# Interface changes in a minibinder against TsaB

Target, TsaB, the dimerization subunit of the tRNA threonylcarbamoyltransferase complex: MRVLALDTSTSAVQAALVDLDDDELFLTAFRREVNARGHVERLAPFIEGCLADAGRTRADVDAVVSGVGPGPFTGLRVGMVTAAAFADGAGIPVYGVCSLDGIGGNTRGRALAATDARRKEIYWAVYDDGRREGEPQVCRPSELPETRADYAIGEGASKYAGELPMDAETEPVYPDLVKLVELAAPRLLAGAPSERLTPLYLRRPDAQPAAAPPAASA

Starting binder, 63 residues: MTLEEALREGDMTAAARILREEAEELRRQGRKVPPPLPPEEVNKAETPEELAAAMRRYLESSR

Here is the predicted structure of the unmutated complex.
């Protein structure tokens, strides 16, 4: 089956075409542009470019996978609306995945994955051999609790490397779209119903929202 | 449900459907409909209301 994957939760606008054959994943096209000014209008050209690069048309796409954050308000929502609009127009399902899992999910050992939450904050989660511990959090780098993470990764780790209590690796920086498709593979292979895309809600550490509206991690 | 309500509730699937329906209505009125991707004004929005207003102005102002 052919999957279109998107993520706009970071300063990178990303699109990929991924073939899923049983449990095997093949990246067939990929486009990324890093731009701090939030030019998400690049996303539609990137989708068309991925289709052309793979020798495919919109009609060849069987499903959409979208990063659902956490991420900055506008960039994240525009990417998610684009994913939902593509799926609706093509009559195909769309599935959400936690965007941090595309950063932390390919790691070994105990890693802190962090993205830029703006205003000197990070979105973060701890990954133990690629498995997320609990739900994503938001805090200032100086307010990071004890995590026992041995290293940090992601755009937020790069940006705040001097303020975090562990060494930051230079990569990965952005979500791996193949990993997002892998995390959605059970739903893709089962033909699960198309999902209502909802961004991950994060609150400051002293507040406790509804802790898990995330269909993204199924 | 309105576009503002969908964006406030975080229902991006509903938001996409509402925008498509509004674009189809403009098309029925003989209006050119731009791609659904955001103009510069959408990138500046910081609230659901600002985002909805920017998206609608883009759809309504296109020729």
């Amino acid at each position: 089956m052919r999957v279109l994957a998107l993520d706009t939760s970071t300063s990178a606008v990303q699109a990929a075409l991924v073939d899923l054959d049983d449990d095997e994943l093949f990246l067939t096209a990929f486009r990324r542009e890093v731009n701090a000014r939030g030019h998400v209008e690049r996303l539609a050209p990137f989708i068309e470019g991925c289709l052309a690069d793979a020798g495919r048309t919109r009609a060849d796409v069987d499903a959409v996978v979208s990063g659902v954050g956490p991420g900055p308000f506008t960039g994240l929502r525009v990417g998610m609306v684009t994913a939902a609009a593509f799926a609706d127009g093509a009559g195909i399902p769309v599935y959400g995945v936690c965007s941090l899992d595309g950063i932390g999910g390919n790691t070994r050992g105990r890693a802190l994955a962090a993205t830029d939450a703006r205003r000197k904050e990070i979105y973060w989660a701890v990954y133990d051999d690629g498995r997320r511990e609990g739900e994503p959090q938001v805090c200032r780098p100086s307010e990071l609790p004890e995590t026992r993470a041995d290293y940090a990764i992601g755009e937020g780790a790069s940006k705040y490397a001097g303020e975090l209590p562990m060494d930051a690796e230079t990569e990965p920086v952005y979500p791996d779209l193949v990993k997002l498709v892998e995390l959605a593979a059970p739903r893709l292979l089962a033909g699960a119903p198309s999902e209502r895309l909802t961004p991950l809600y994060l609150r400051r550490p002293d507040a406790q929202p509804a802790a898990a509206p995330p269909a993204a991690s199924a | 449900m309105t576009l503002e309500e969908a964006l406030r509730e975080g229902d991006m699937t509903a938001a996409a459907r509402i925008l498509r329906e509004e674009a189809e209505e403009l098309r029925r009125q003989g209006r050119k409909v731009p791609p659904p991707l955001p103009p510069e004004e959408v990138n500046k929005a910081e609230t659901p209301e600002e985002l909805a207003a920017a998206m609608r102005r883009y759809l309504e102002s296109s020729r």

All structures and outcomes were computed, and none was checked by experiment.

The site centred on the largely hydrophobic helical surface from target F73 to D88, flanked by target V40 and A44 and by a loop around target L197. Binder helix 2 met the helical surface and that loop through M12, T13, A16 and R20. Binder L37, P38 and N43 lay toward the V40 flank, while helix 4 covered target F73. Each candidate was made from, and compared with, the working design, meaning the best design so far.

## Binder helix 3 and its flanking loops

Changing P to F at position 38 and E to W at position 46 was expected to weaken binding. Binder P38 had rested against target V40, while E46 had grazed target F73 and T74. The candidate could not be placed reliably, so the effects of the two aromatic rings were unclear. The starting design was retained.

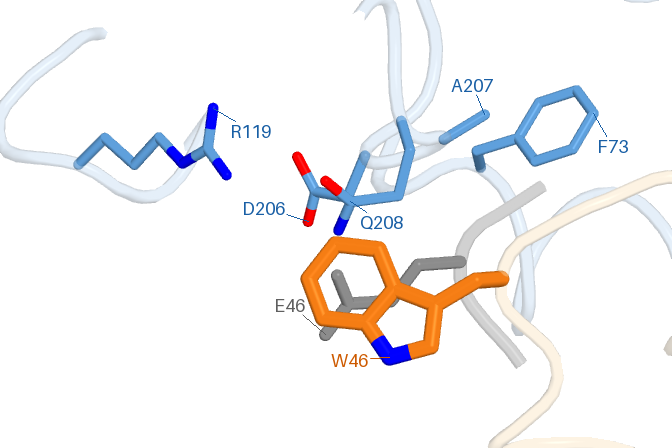
E to W at position 46 with target F73, R119 and D206 to Q208, showing the old side chain in gray, the new in orange and target residues in blue. Only one of the repeated predictions is pictured each time, with dashes for its possible hydrogen bonds; the text goes by what most predictions agree on, which may be fewer bonds.

E to I at position 22 with E to P at position 40 was likely an improvement. Position 22 made no lasting target contact in either form. Binder P40 gained packing against target E41, although binder G10 lost a backbone hydrogen bond to target Y201. Proline often suits the start of a helix, but its contribution was not isolated. Both changes were kept.

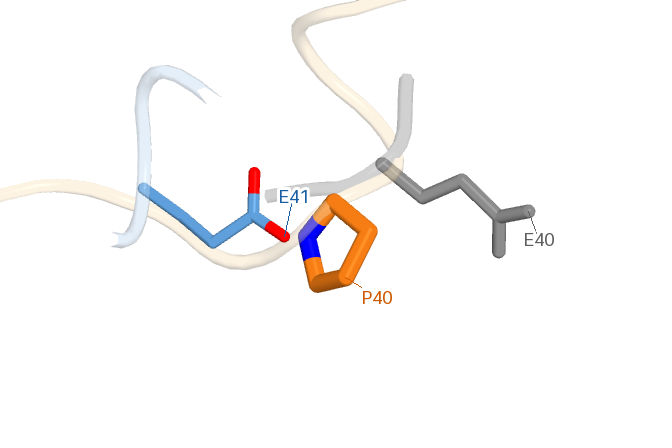
E to P at position 40 beside target E41.

For P to E at position 40 with N to G at position 43, the prediction was little difference. Target E41 lost its packing with binder P40 and its hydrogen bond with N43. New contacts from binder P39 to target E41 and binder L51 to target R77 may have compensated. The working design kept P40 and N43.

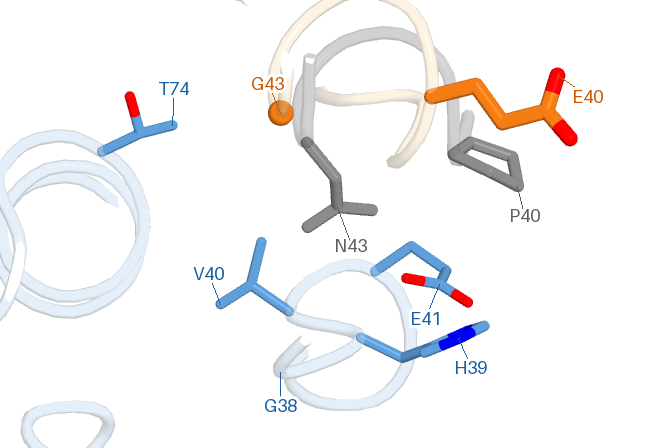
P to E at position 40 and N to G at position 43, with target G38 to E41 and T74.

Modelled next were P to W at position 36 and T to S at position 47, which appeared to enhance binding greatly. Binder P36 had made no steady contact, whereas W36 packed against target V81 and hydrogen-bonded to target T82. Binder M55 also reached target V81, while position 47 still only brushed target F73. Tryptophan's broad ring and NH donor plausibly suited this mixed surface, although the gain belonged to the pair. Both were carried forward.

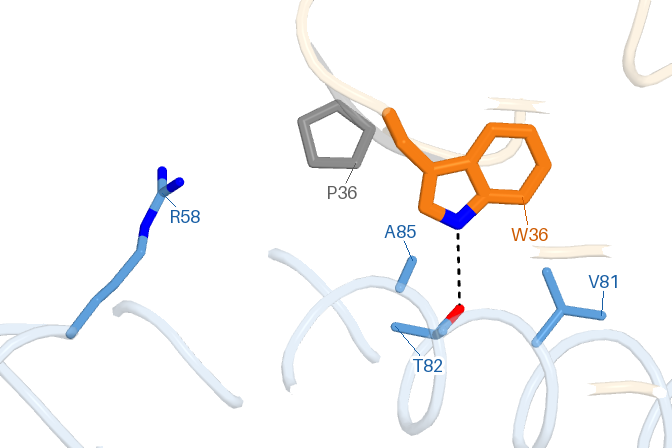
P to W at position 36 with target R58, V81, T82 and A85.

T to K at position 13 with N to I at position 43 sharply weakened predicted binding. Binder T13 had hydrogen-bonded to the backbone of target E195 and L197, and binder N43 to target G38, V40 and E41. No dependable pose emerged. Lysine was perhaps too long to replace threonine, and isoleucine's side chain cannot form hydrogen bonds. Neither was kept.

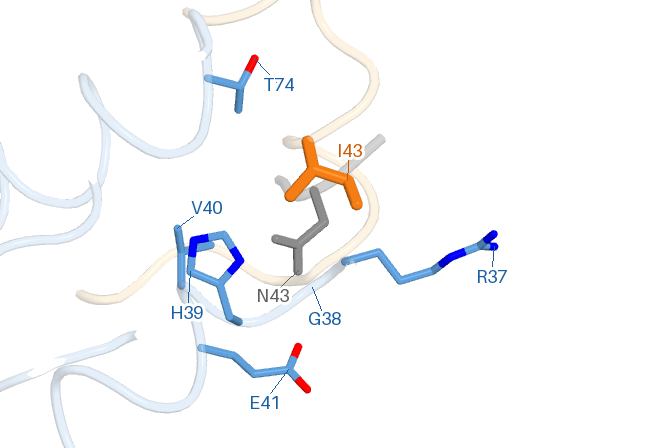
N to I at position 43 with target R37 to E41 and T74.

V to F at position 42 with N to S at position 43 was expected to strengthen binding. Binder F42 lay against target V78, as valine had, while S43 gave up asparagine's hydrogen bonds and only skimmed the target. The larger ring may have covered the hydrophobic surface better, and those bonds appeared dispensable in this setting. Both changes entered the working design.

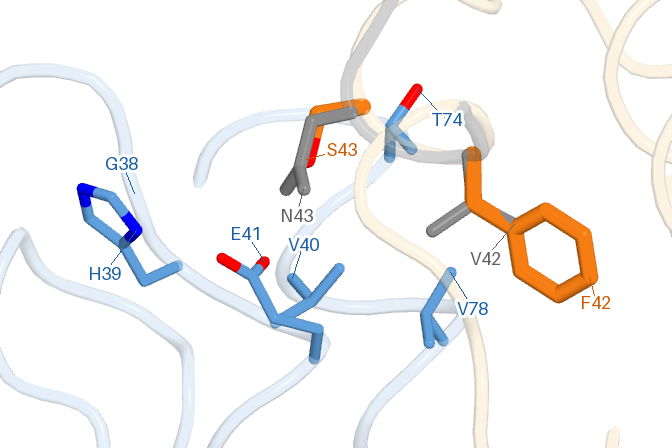
V to F at position 42 and N to S at position 43, with target G38 to E41, T74 and V78.

P to E at position 40 with S to P at position 43 was likely a major setback. Packing from position 40 onto target E41 faded, P43 just reached target T74, and binder L51 traded target V78 for R77. Because glutamate at 40 had been tolerated earlier, distortion of helix 3 by the new proline was a plausible cause. The candidate was dropped.

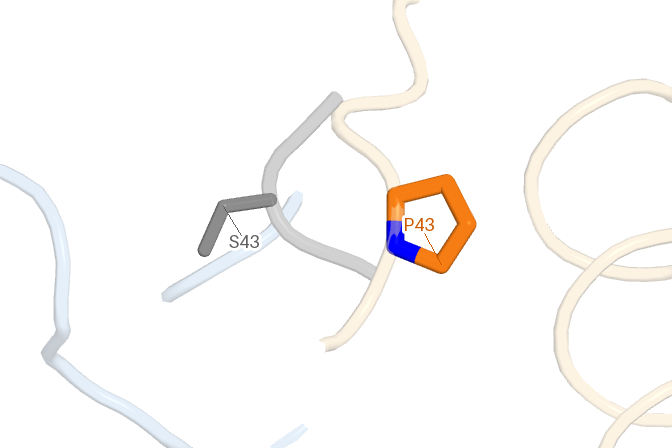
S to P at position 43, with the old binder laid onto the new pose.

For P to S at position 39 with S to G at position 62, the computed verdict was no clear difference. Position 39 remained peripheral, and position 62 had no stable contact. Target T82 lost its hydrogen bond with binder W36 but gained packing from binder P38, possibly an even exchange. The working design stood.

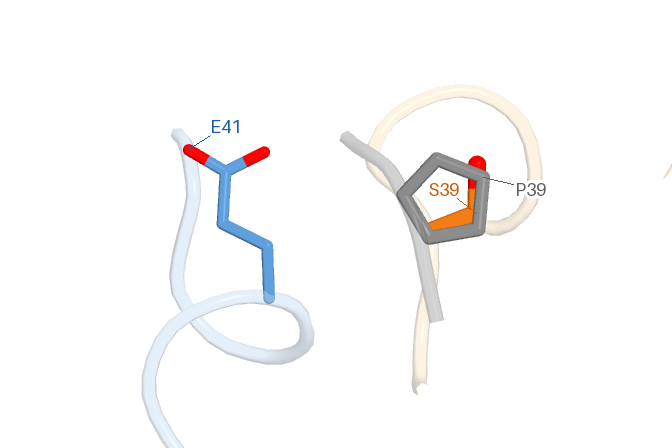
P to S at position 39 near target E41.

## Binder helix 4 and the approach to target T74

The model with S to T at position 47 and M to F at position 55 suggested severely impaired binding. Position 47 stayed at the edge of target F73. Binder F55 added target V78 to methionine's contact with V81, but binder W36 lost its packing and hydrogen bond with target T82, and binder P38 left target V78. The rigid ring may have crowded its neighbours. Neither change was retained.

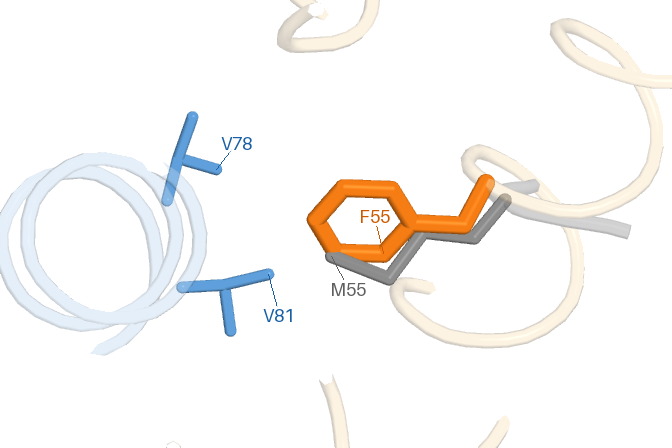
M to F at position 55 with target V78 and V81.

S to V at position 43 with L to R at position 51 greatly reduced predicted binding. Binder S43 had made only glancing contacts, while L51 had packed against target V78. The new complex had no trustworthy arrangement. Arginine may have been a poor match for a hydrophobic patch beside positively charged target R77, though valine could also have contributed. Both were discarded.

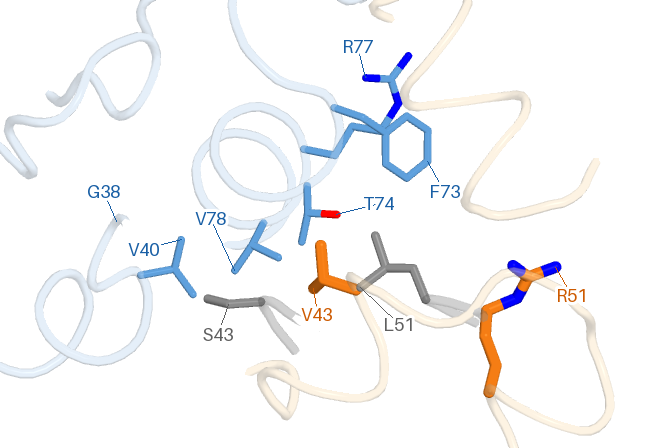
S to V at position 43 and L to R at position 51, laid onto the earlier pose, with target V40, T74, R77 and V78.

S to T at position 43 with A to G at position 45 was expected to weaken binding substantially. Binder T43 packed against target V40, and the backbone hydrogen bond from position 45 moved from target T74 to R77. The binder shifted, and W36 lost its packing on target V81 and its bond to T82, meeting target A44 and R58 instead. Added bulk or a looser loop could have driven the shift. The working design was unchanged.

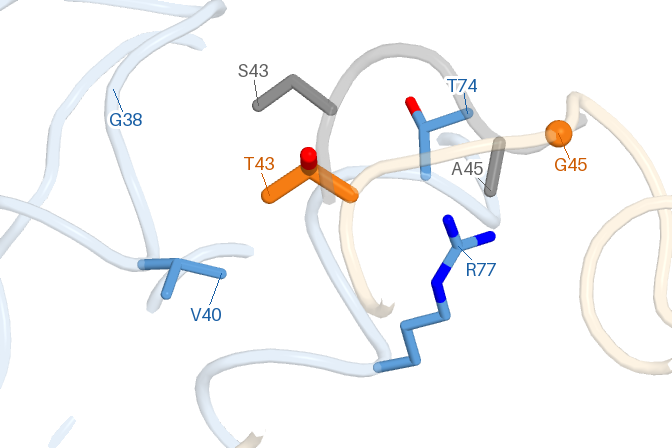
S to T at position 43 and A to G at position 45, with target G38, V40, T74 and R77.

## Binder helices 1 and 2

M to V at position 12 with L to M at position 37 was likely a large step backward. Binder M12 had nestled among target R77, M80, V81, L197 and P199, with a backbone hydrogen bond to L197, whereas binder L37 had been marginal. The candidate's placement was uncertain, but short, branched valine probably could not fill methionine's pocket. The pair was set aside.

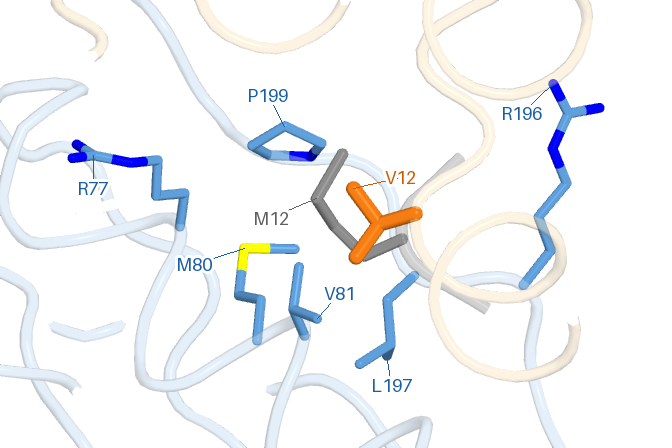
M to V at position 12 with target R77, M80, V81, L197 and P199.

For L to M at position 7 with S to G at position 62, the prediction was better binding. Binder M7, like leucine, only grazed target R77 and V81, and position 62 still lacked a steady contact. Binder L51 gained packing against target R77, but the contacts otherwise offered little explanation. Both changes were kept.

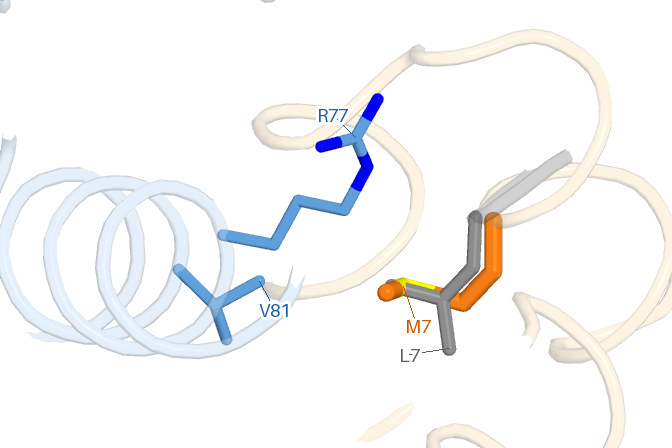
L to M at position 7 near target R77 and V81.

When A to Y at position 16 and F to R at position 42 were modelled, binding appeared greatly impaired. Binder A16 had fitted against target A84 and A85, and binder F42 against target V78. No reliable pose remained. Tyrosine may have been too large for the first site, and arginine too polar for the second. Neither was adopted.

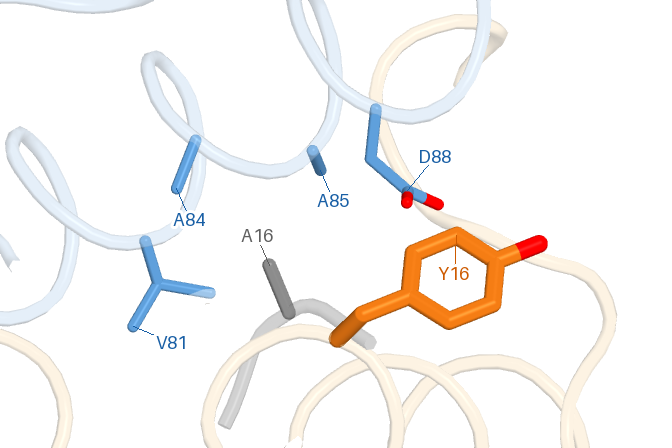
A to Y at position 16, laid onto the earlier pose, with target V81, A84, A85 and D88.

M to F at position 12 with T to V at position 13 markedly weakened computed binding. Binder F12 kept much of the pocket, but its backbone hydrogen bond slipped from target L197 to R196. Binder V13, lacking a hydroxyl, lost the bonds to target E195 and L197. The pose shifted, and the bonds from binder W36 to target T82 and binder A45 to target T74 disappeared. M12 and T13, which seemed to align the whole interface, were retained.

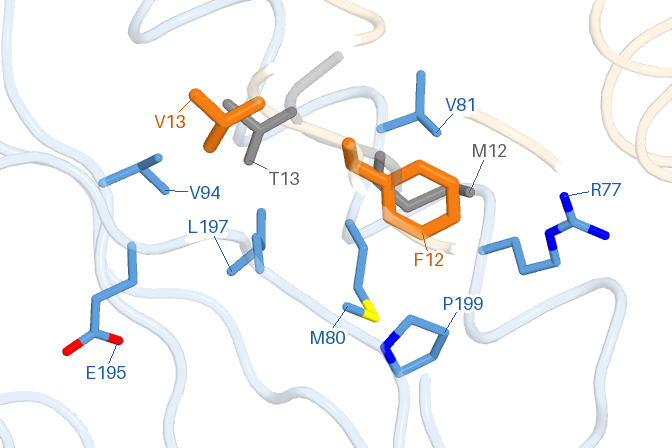
M to F at position 12 and T to V at position 13, with target R77, M80, V81, E195 and L197.

## Binder loops along the central target helix

P to Y at position 38 with S to V at position 43 was expected to weaken binding severely. Binder P38 had sat against target V78, and S43 had lightly touched target V40 and T74. The candidate could not be positioned with confidence, and crowding at either site was possible. It was not carried forward.

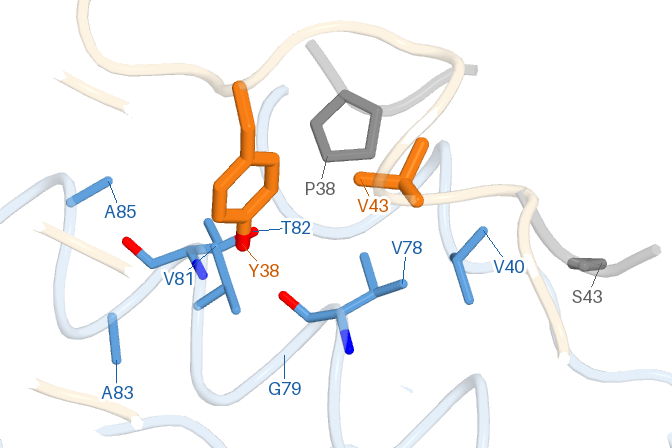
P to Y at position 38 and S to V at position 43, laid onto the earlier pose, with target V40, V78, V81 and T82.

A to Y at position 45 with S to G at position 47 was likely a setback. Binder Y45 preserved the backbone bond to target T74, G47 still skimmed target F73, and binder L51 gained contact with target T74. These contacts did not explain the decline, although glycine may have loosened the start of helix 4. Both changes were dropped.

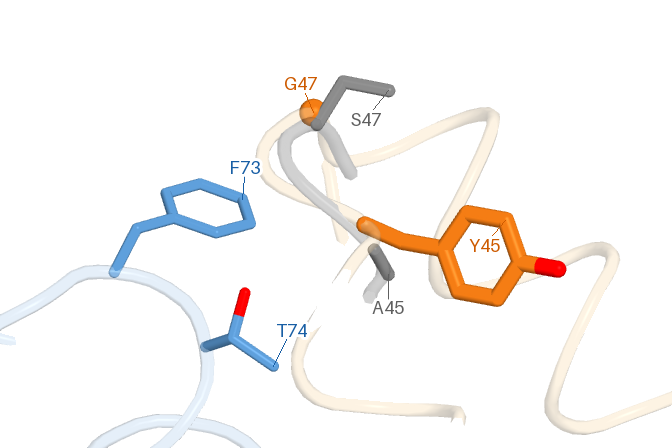
A to Y at position 45 and S to G at position 47, with target F73 and T74.

## The whole interface

The best design carried M7, I22, W36, P40, F42, S43, S47 and G62 in place of the starting residues. Its interface was predicted with confidence and was far better than that of the starting model.

Final binder: MTLEEAMREGDMTAAARILREIAEELRRQGRKVPPWLPPPEFSKAESPEELAAAMRRYLESGR

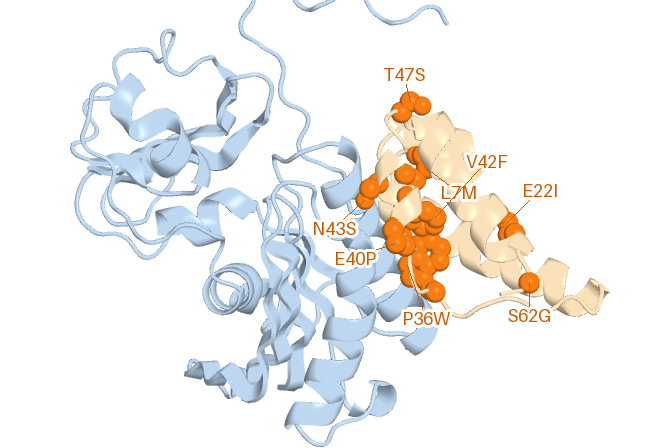
The final complex, with the target in pale blue, the binder in pale orange and side chains that differ from the start as orange spheres.

Because changes came in pairs, preferences at single positions remained inferences. The predictions favored a flexible hydrophobic side chain at binder position 12, in the pocket around target M80 and L197, and a hydroxyl at 13 to meet the target loop's backbone. Small binder A16 suited target A84 and A85. Binder D11 and R20, never varied, formed salt bridges with target R196 and D88, respectively.

Along the central helix, the predictions favored binder W36 against target V81 and T82, with hydrophobic cover of target V78 and V81 from binder P38, F42, L51 and M55. Binder A45 supplied a backbone bond to target T74, and binder P48 covered target F73.

Binder position 43 accommodated serine, asparagine or glycine, whereas every candidate with valine, isoleucine, threonine or proline there fared far worse. The predictions also disfavored candidates with aromatic rings at binder positions 12, 16, 38, 45 or 55, or with arginine at 42 or 51.